# Redesigning a minibinder against a bacterial HPt domain-containing protein

The target was a bacterial HPt domain-containing protein.

Target sequence: MTEAYRQELKSYLFSRFNLSDEQMNRMLPELLATLGRYMTNLEEKLKEGDLEQLGRAGHTMKGALLNLGLSQCAEIAYQIEIKGKSGAVDADFTGMVDSMRRLIDNYLE

Starting binder: QLSPSSRRALIRILQAMLRSGGSSKEIKRRVMDALRKFKKENPNSVKLSIFRAMIQAVDDDDDDDDDIYDLIDFILSILTQ

The two are predicted to dock like this:
Amino acid sequence: MTEAYRQELKSYLFSRFNLSDEQMNRMLPELLATLGRYMTNLEEKLKEGDLEQLGRAGHTMKGALLNLGLSQCAEIAYQIEIKGKSGAVDADFTGMVDSMRRLIDNYLE
Amino acid sequence: QLSPSSRRALIRILQAMLRSGGSSKEIKRRVMDALRKFKKENPNSVKLSIFRAMIQAVDDDDDDDDDIYDLIDFILSILTQ
């Protein structure tokens, strides 16, 4: 299962950036490590409770996810961004961040 | 591989671009110029080839200037880990 998710990333990087298999294998761990750090930061901002900062973390995550071709995950990050920046206190940020973690973990494992 | 001195210099230049701001077209041009310089000094760098391809793909005709700044921030995160 994890191999299928990582092959998805490799296929996107090849189609968009024309990277060789060797180049993708060399860079993929670093790209995933960066994604993991962004996910951890998102969870930290959720715990801190500052909606403005959570929204900014969502924006950063959205940008990274779009650069990796993960459009479905990027939509969740976009919702965190816009609701966080607007101060939507009634939004289920915990649910959105937890959903993101579950999806991201498919690539990180 | 990217030499340690080139890596540090590229980090400093990209950080300065984030601080300075500017239009997407200007920032894209400046980043591409910097990447071209560092590619000449590090011709076999896989990271630089990938960064150039990613920056080249950014649409700088859009009023959404966040795309180029988001990508620069992502590149910085990769360089600083």

Every structure and binding outcome here came from prediction, and none from measurement.

## Helix 3 and the target's Gln23 and Phe17

The first trial was S49L, in the binder's helix 3, where Ser49 had no consistent contact with the target. With leucine in its place, predicted binding stayed flat, and the starting design remained the current lead. Leu49 only grazed the target's Gln23, probably burying too little surface to matter.

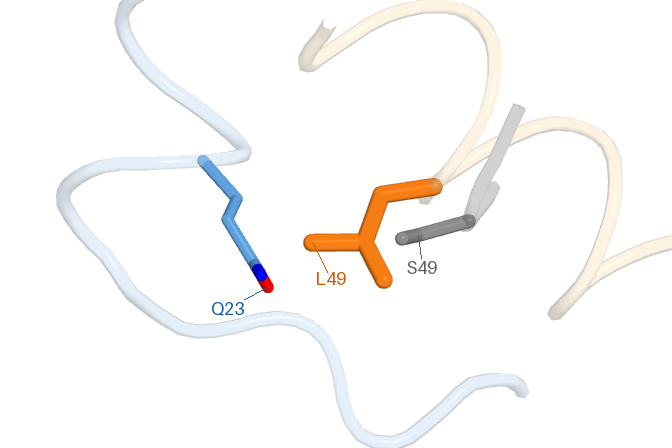
S49L beside the target's Gln23, with the old side chain in gray, the new one in orange and the target in blue. These views use one predicted model apiece and draw its polar contacts as dashes; some don't hold up in repeat predictions, and the text doesn't count them.

S49D replaced the same unengaged serine with a negative charge. The variant showed no real change in predicted affinity. Aspartate also just brushed the target's Gln23, apparently too lightly for its charge to count.

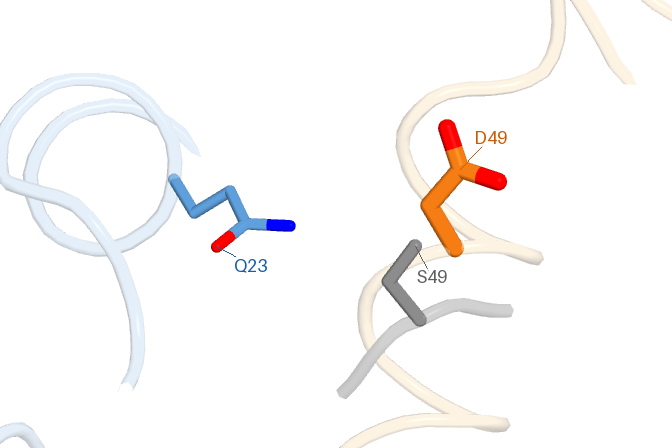
S49D with the target's Gln23.

M54Q changed a helix 3 methionine that rested against the target's Phe17 and Asn67. Once it was made, the binder was predicted to grip far more loosely than the current lead. The variant could not be placed reliably on the target, so its contacts were unknown. Glutamine has nearly the reach of methionine, but its polar amide was probably a poor partner for the face of a phenylalanine ring.

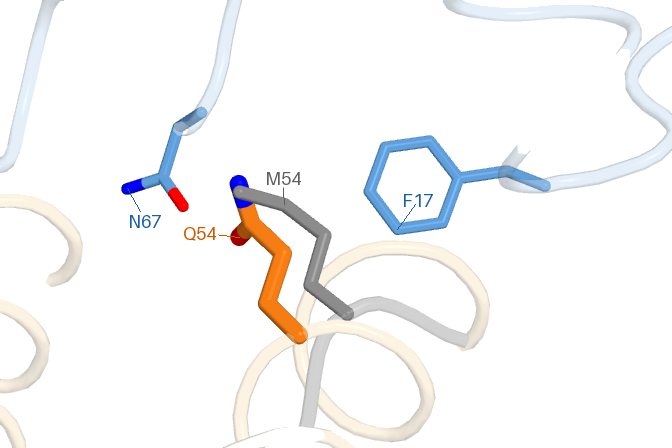
M54Q with the target's Phe17 and Asn67.

Next door on helix 3, the binder's Ala53 also lay against the target's Phe17, and A53F gave it an aromatic ring. This variant was predicted to bind far less favorably than the current lead. No trustworthy arrangement of the complex emerged. A broad, rigid ring may have had nowhere to go in a space that had held a methyl group.

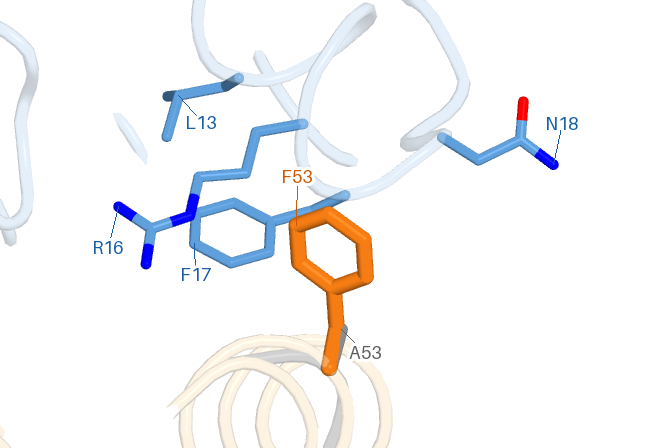
A53F, overlaid on the earlier design's pose, with the target's Leu13, Arg16, Phe17 and Asn18.

## Helix 4 and its neighbors across the interface

F74K altered the binder's Phe74, which sat in helix 4 among the target's Leu31, Thr34, Tyr38, Ala64, Asn67 and Leu68. With lysine there, predicted binding fell steeply, and the binder's position on the target became uncertain. This pocket was largely nonpolar, so the likely cost was twofold: the ring's packing was gone, and a charge would have to shed its water to enter.

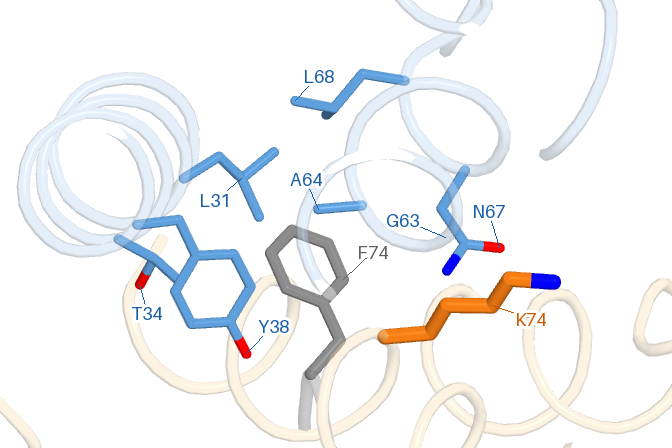
F74K, overlaid on the earlier design's pose, among the target's Leu31, Thr34, Tyr38, Ala64, Asn67 and Leu68.

Back on helix 3, S49N put an amide at Ser49, which had no lasting partner on the target. Predicted affinity was essentially unchanged. Asn49 skimmed the target's Gln23, as leucine and aspartate had. Similar results from nonpolar, charged and neutral polar side chains suggested that this position lay at the rim of the interface.

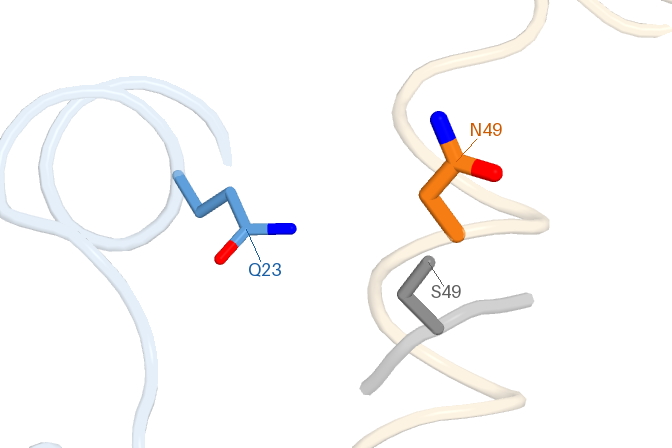
S49N with the target's Gln23.

D70V exchanged a helix 4 aspartate, which lay against the target's Gly63, for a small hydrophobic residue. The modelled grip was about as tight as the current lead's. Val70 kept the Gly63 contact and also met the target's His59. The acid therefore seemed dispensable, though the added nonpolar contact brought no evident benefit.

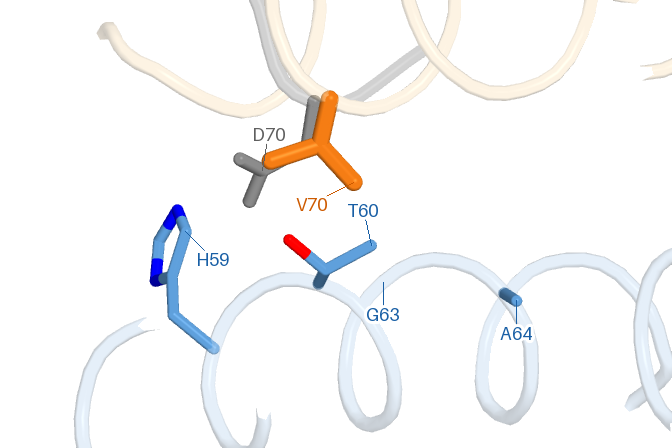
D70V with the target's His59, Thr60, Gly63 and Ala64.

M54I revisited the binder's methionine next to the target's Phe17 and Asn67, this time keeping it hydrophobic. The variant's computed binding was far less favorable than the current lead's, and it settled into no dependable pose. Isoleucine is shorter than methionine and branches close to the backbone. Taken with M54Q, this suggested that the site needed nonpolar character and a long, flexible shape together.

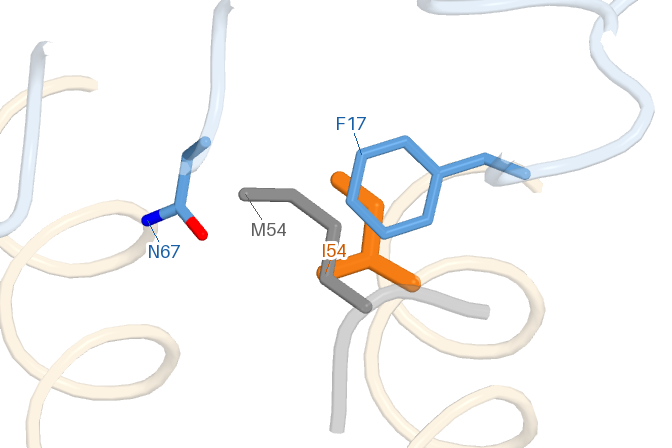
M54I with the target's Phe17 and Asn67.

F74H offered a different ring to the pocket that the binder's Phe74 filled, between the target's Leu31, Thr34, Ala64 and their neighbors. Predicted binding dropped sharply, leaving no credible complex to inspect. Histidine is aromatic, but it is smaller and more polar than phenylalanine. It probably filled the pocket poorly while bringing in nitrogens that needed hydrogen-bond partners.

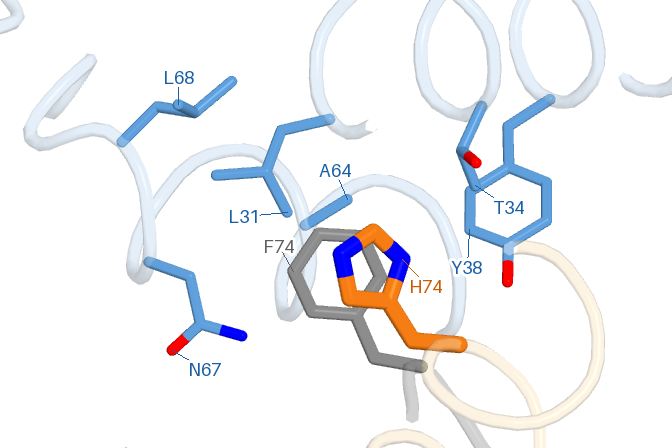
F74H among the target's Leu31, Thr34, Tyr38, Ala64, Asn67 and Leu68.

F74W put a larger ring in place of the same pocket-filling phenylalanine. Its predicted affinity matched the current lead's closely, and Phe74 was kept. Trp74 nestled against the target's Leu31, Thr34, Ala64 and Leu68, but no longer against Tyr38 or Asn67. Alongside the lysine and histidine results, this implied that the pocket preferred a large, mostly nonpolar ring, with no reward for extra bulk.

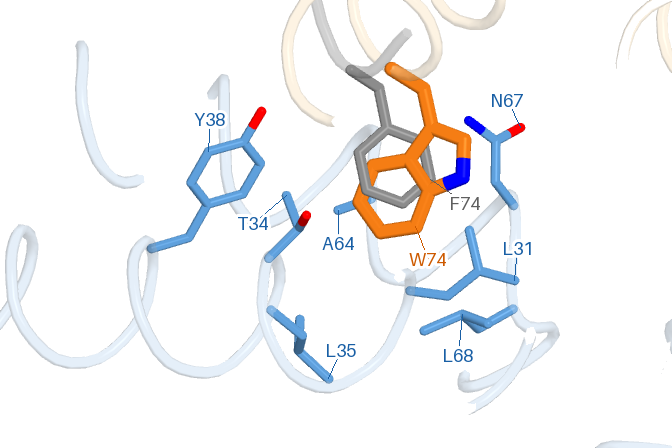
F74W among the target's Leu31, Thr34, Leu35, Tyr38, Ala64, Asn67 and Leu68.

A turn further along helix 4, I78L reshaped the isoleucine that leaned on the target's Glu30 and Leu31. After the swap, the binder was expected to hold about as tightly as before. Leu78 retained both neighbors and reached the target's Met27 as well. This patch seemed to accept either branching pattern in a hydrophobic side chain of that size.

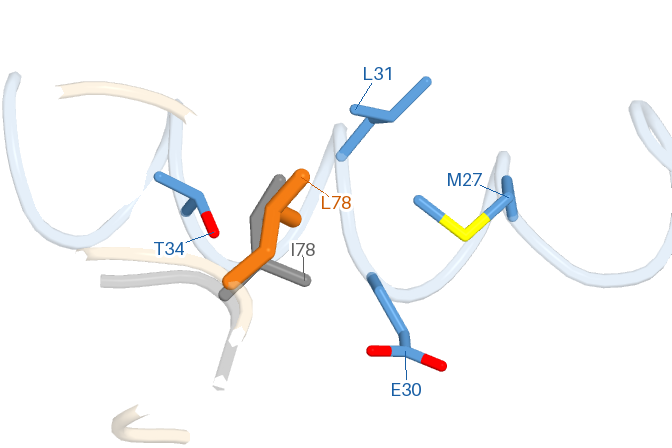
I78L with the target's Met27, Glu30, Leu31 and Thr34.

## Around the target's Arg16 and Phe17

A57N added a polar group to helix 3, where the binder's Ala57 made only glancing contact with the target's Arg16 and Phe17. The variant was predicted to bind about as favorably as the current lead. Asn57 lay against Arg16 and formed a hydrogen bond with it. Such a bond at an exposed edge often just replaces bonds to water, which may be why it added nothing.

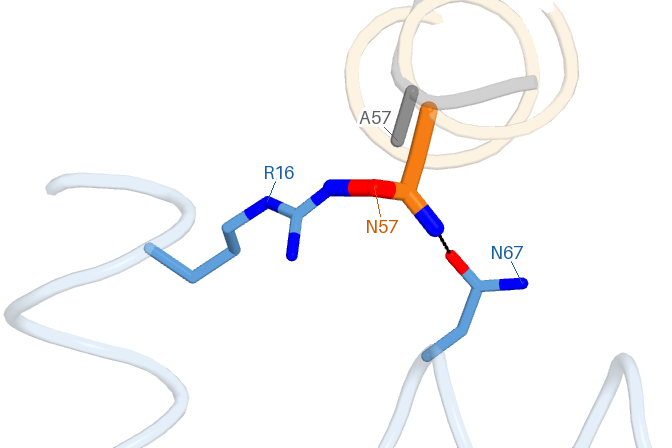
A57N with the target's Arg16 and Asn67, with the old binder overlaid on the new pose.

L71I changed a helix 4 leucine that had only a faint contact with the target's Asn67. Predicted binding held level, so the starting design was still the current lead. Ile71 rested against the target's Phe17 instead. That was a reasonable hydrophobic pairing, but perhaps too small an addition to register.

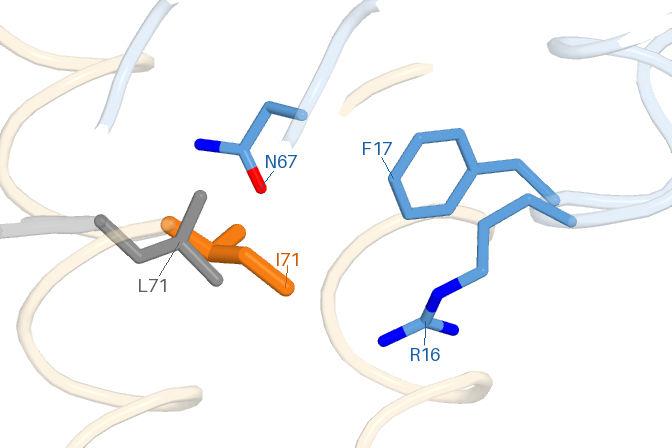
L71I with the target's Arg16, Phe17 and Asn67.

## Behind the contact surface

D59N neutralized an aspartate in the binder's loop after helix 3, a residue with no regular contact with the target. The variant showed a clear gain in predicted affinity and became the current lead. Asn59 stayed off the target too, so the contacts did not explain the result. The substitution removed a charge from a very acidic stretch, and one possibility was that this eased repulsion within the binder.

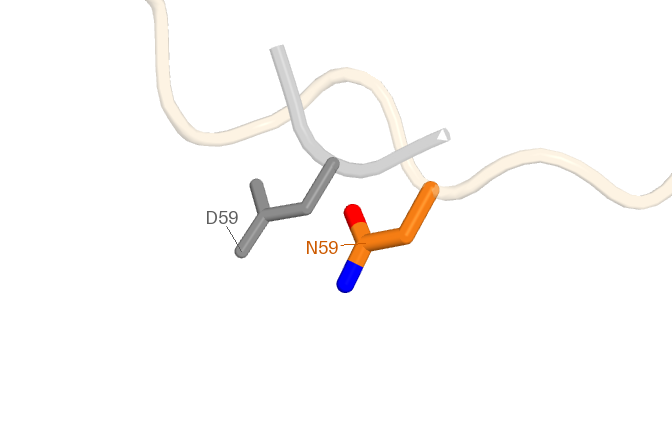
D59N, with no target residue close enough to be drawn.

L14M was made on that new background, at a helix 1 leucine that did not engage the target. The computed grip was much the same as the current lead's, and the substitution was not kept. Met14 also stayed clear of the interface. Exchanging similar hydrophobic residues there presumably left the binding helices undisturbed.

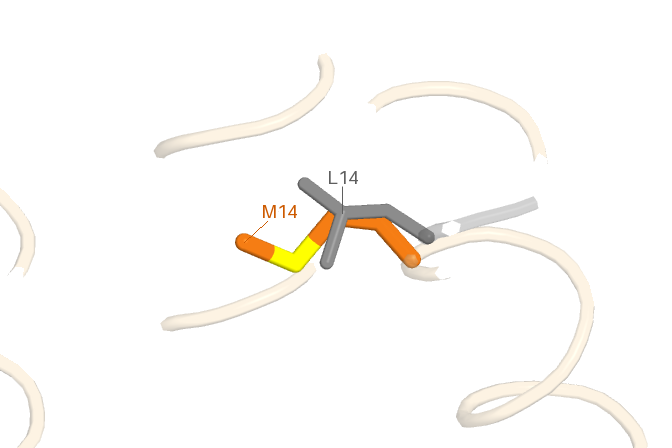
L14M, with no target residue near enough to appear.

## The flanks at the target's Tyr38 and Leu19

S77D placed an acid near the end of helix 4. The binder's Ser77 hydrogen-bonded to the target's Tyr38 and lay against it, while a backbone hydrogen bond linked it to the target's Arg37. The variant was predicted to bind less favorably than the current lead.

Asp77 preserved those interactions, but others slipped. The binder's Phe74 lost touch with the target's Asn67, its Ile78 parted from the target's Leu31, and its Gln81 lost a hydrogen bond to the target's Glu30. In this background, aspartate may have nudged helix 4 out of position.

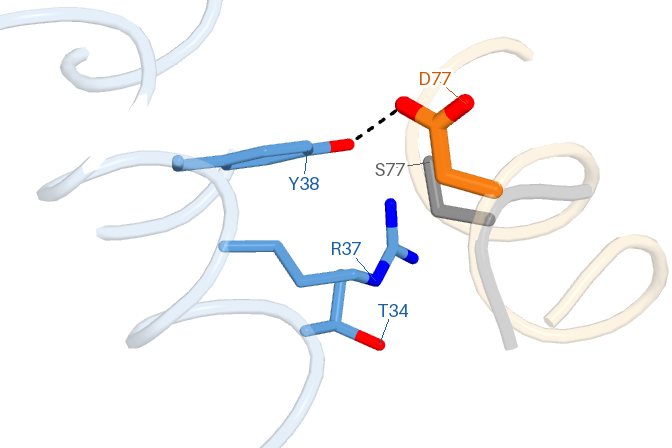
S77D with the target's Thr34, Arg37 and Tyr38.

A53K introduced a long, positively charged side chain at the binder's Ala53, which in the current lead only brushed the target's Phe17 and Leu19. With lysine there, predicted binding rose sharply, and the variant took over as the current lead, carrying D59N with it.

Lys53 stretched along the target's Leu19 and Gln23, hydrogen-bonding to Gln23 and to the backbone of the target's Asn18. Phenylalanine had fared badly at this position in the starting design, so added size was unlikely to be the explanation. A slender, flexible chain could probably follow the surface and deliver its amine to polar partners in a way that a rigid ring could not.

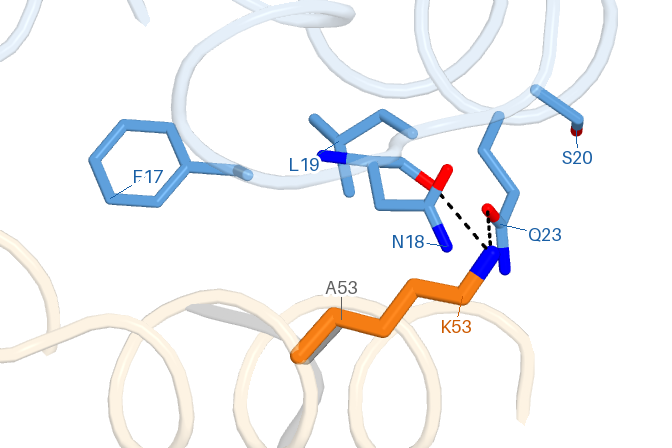
A53K with the target's Phe17, Asn18, Leu19, Ser20 and Gln23.

I50V trimmed a carbon from the binder's Ile50, a turn away on helix 3, which pressed against the target's Leu19, Gln23 and Met27. The variant gave a plain gain in predicted affinity and became the current lead, joining D59N and A53K.

Val50 kept the same neighbors. Elsewhere, the binder's Val46 came into contact with the target's Gln23, while its Ile78 lost contact with the target's Met27. The smaller side chain may have let helix 3 sit more snugly, although these shifts did not establish the cause.

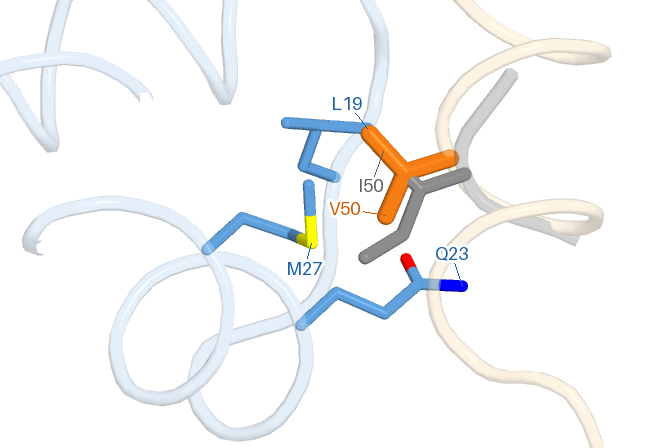
I50V with the target's Leu19, Gln23 and Met27.

S77D was then tried on this background, where the binder's Ser77 still met the target's Arg37 and Tyr38 as before. This time the binder was predicted to grip about as tightly as the current lead, and serine stayed.

Asp77 again reproduced serine's interactions, and the only contact lost was between the binder's Asp70 and the target's Gly63. The substitution's effect thus seemed to depend on the rest of the binder. In neither trial did a nearby arginine make the acid an advantage.

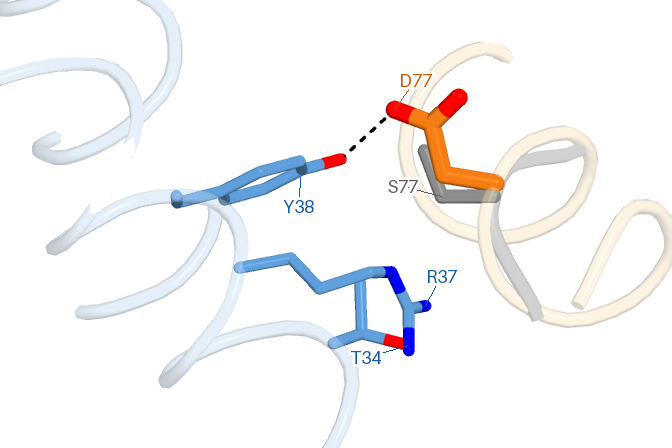
S77D with the target's Thr34, Arg37 and Tyr38.

## The resulting complex

The best design overall was I50V/A53K/D59N. It was predicted to bind far better than the starting design, with a confidently modelled interface.

Final binder: QLSPSSRRALIRILQAMLRSGGSSKEIKRRVMDALRKFKKENPNSVKLSVFRKMIQAVNDDDDDDDDIYDLIDFILSILTQ

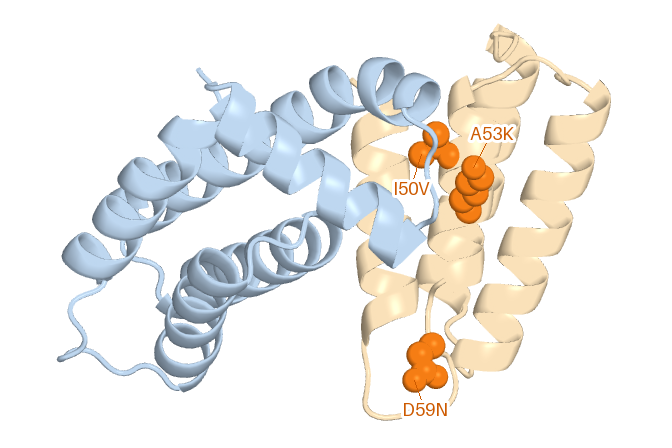
The whole final complex, with the target in pale blue, the binder in pale orange and the side chains that differ from the start as orange spheres.

## What this target wants from a binder

The predictions favored hydrophobic anchors on helices 3 and 4. Binder position 74 needed a large nonpolar ring, phenylalanine or tryptophan, in the pocket around the target's Leu31, Thr34 and Ala64. Position 54 did best with methionine against the target's Phe17. Beside these anchors, position 50 favored valine over isoleucine against the target's Leu19, Gln23 and Met27, while position 78 accepted isoleucine or leucine against the target's Leu31.

Among polar residues, the predictions most favored lysine at binder position 53, reaching the target's Asn18 backbone and Gln23. They also preferred asparagine to aspartate at binder position 59, away from the target. The final model retained a salt bridge from the binder's Lys47 to the target's Glu30, and hydrogen bonds from the binder's Gln81 to the target's Glu30, Thr34 and Arg37, though neither binder position was varied.

Added contacts at binder positions 49, 57, 70 and 71 brought no predicted gain, and serine was a safer choice than aspartate at 77. Above all, the predictions argued against lysine or histidine at 74, glutamine or isoleucine at 54, and phenylalanine at 53.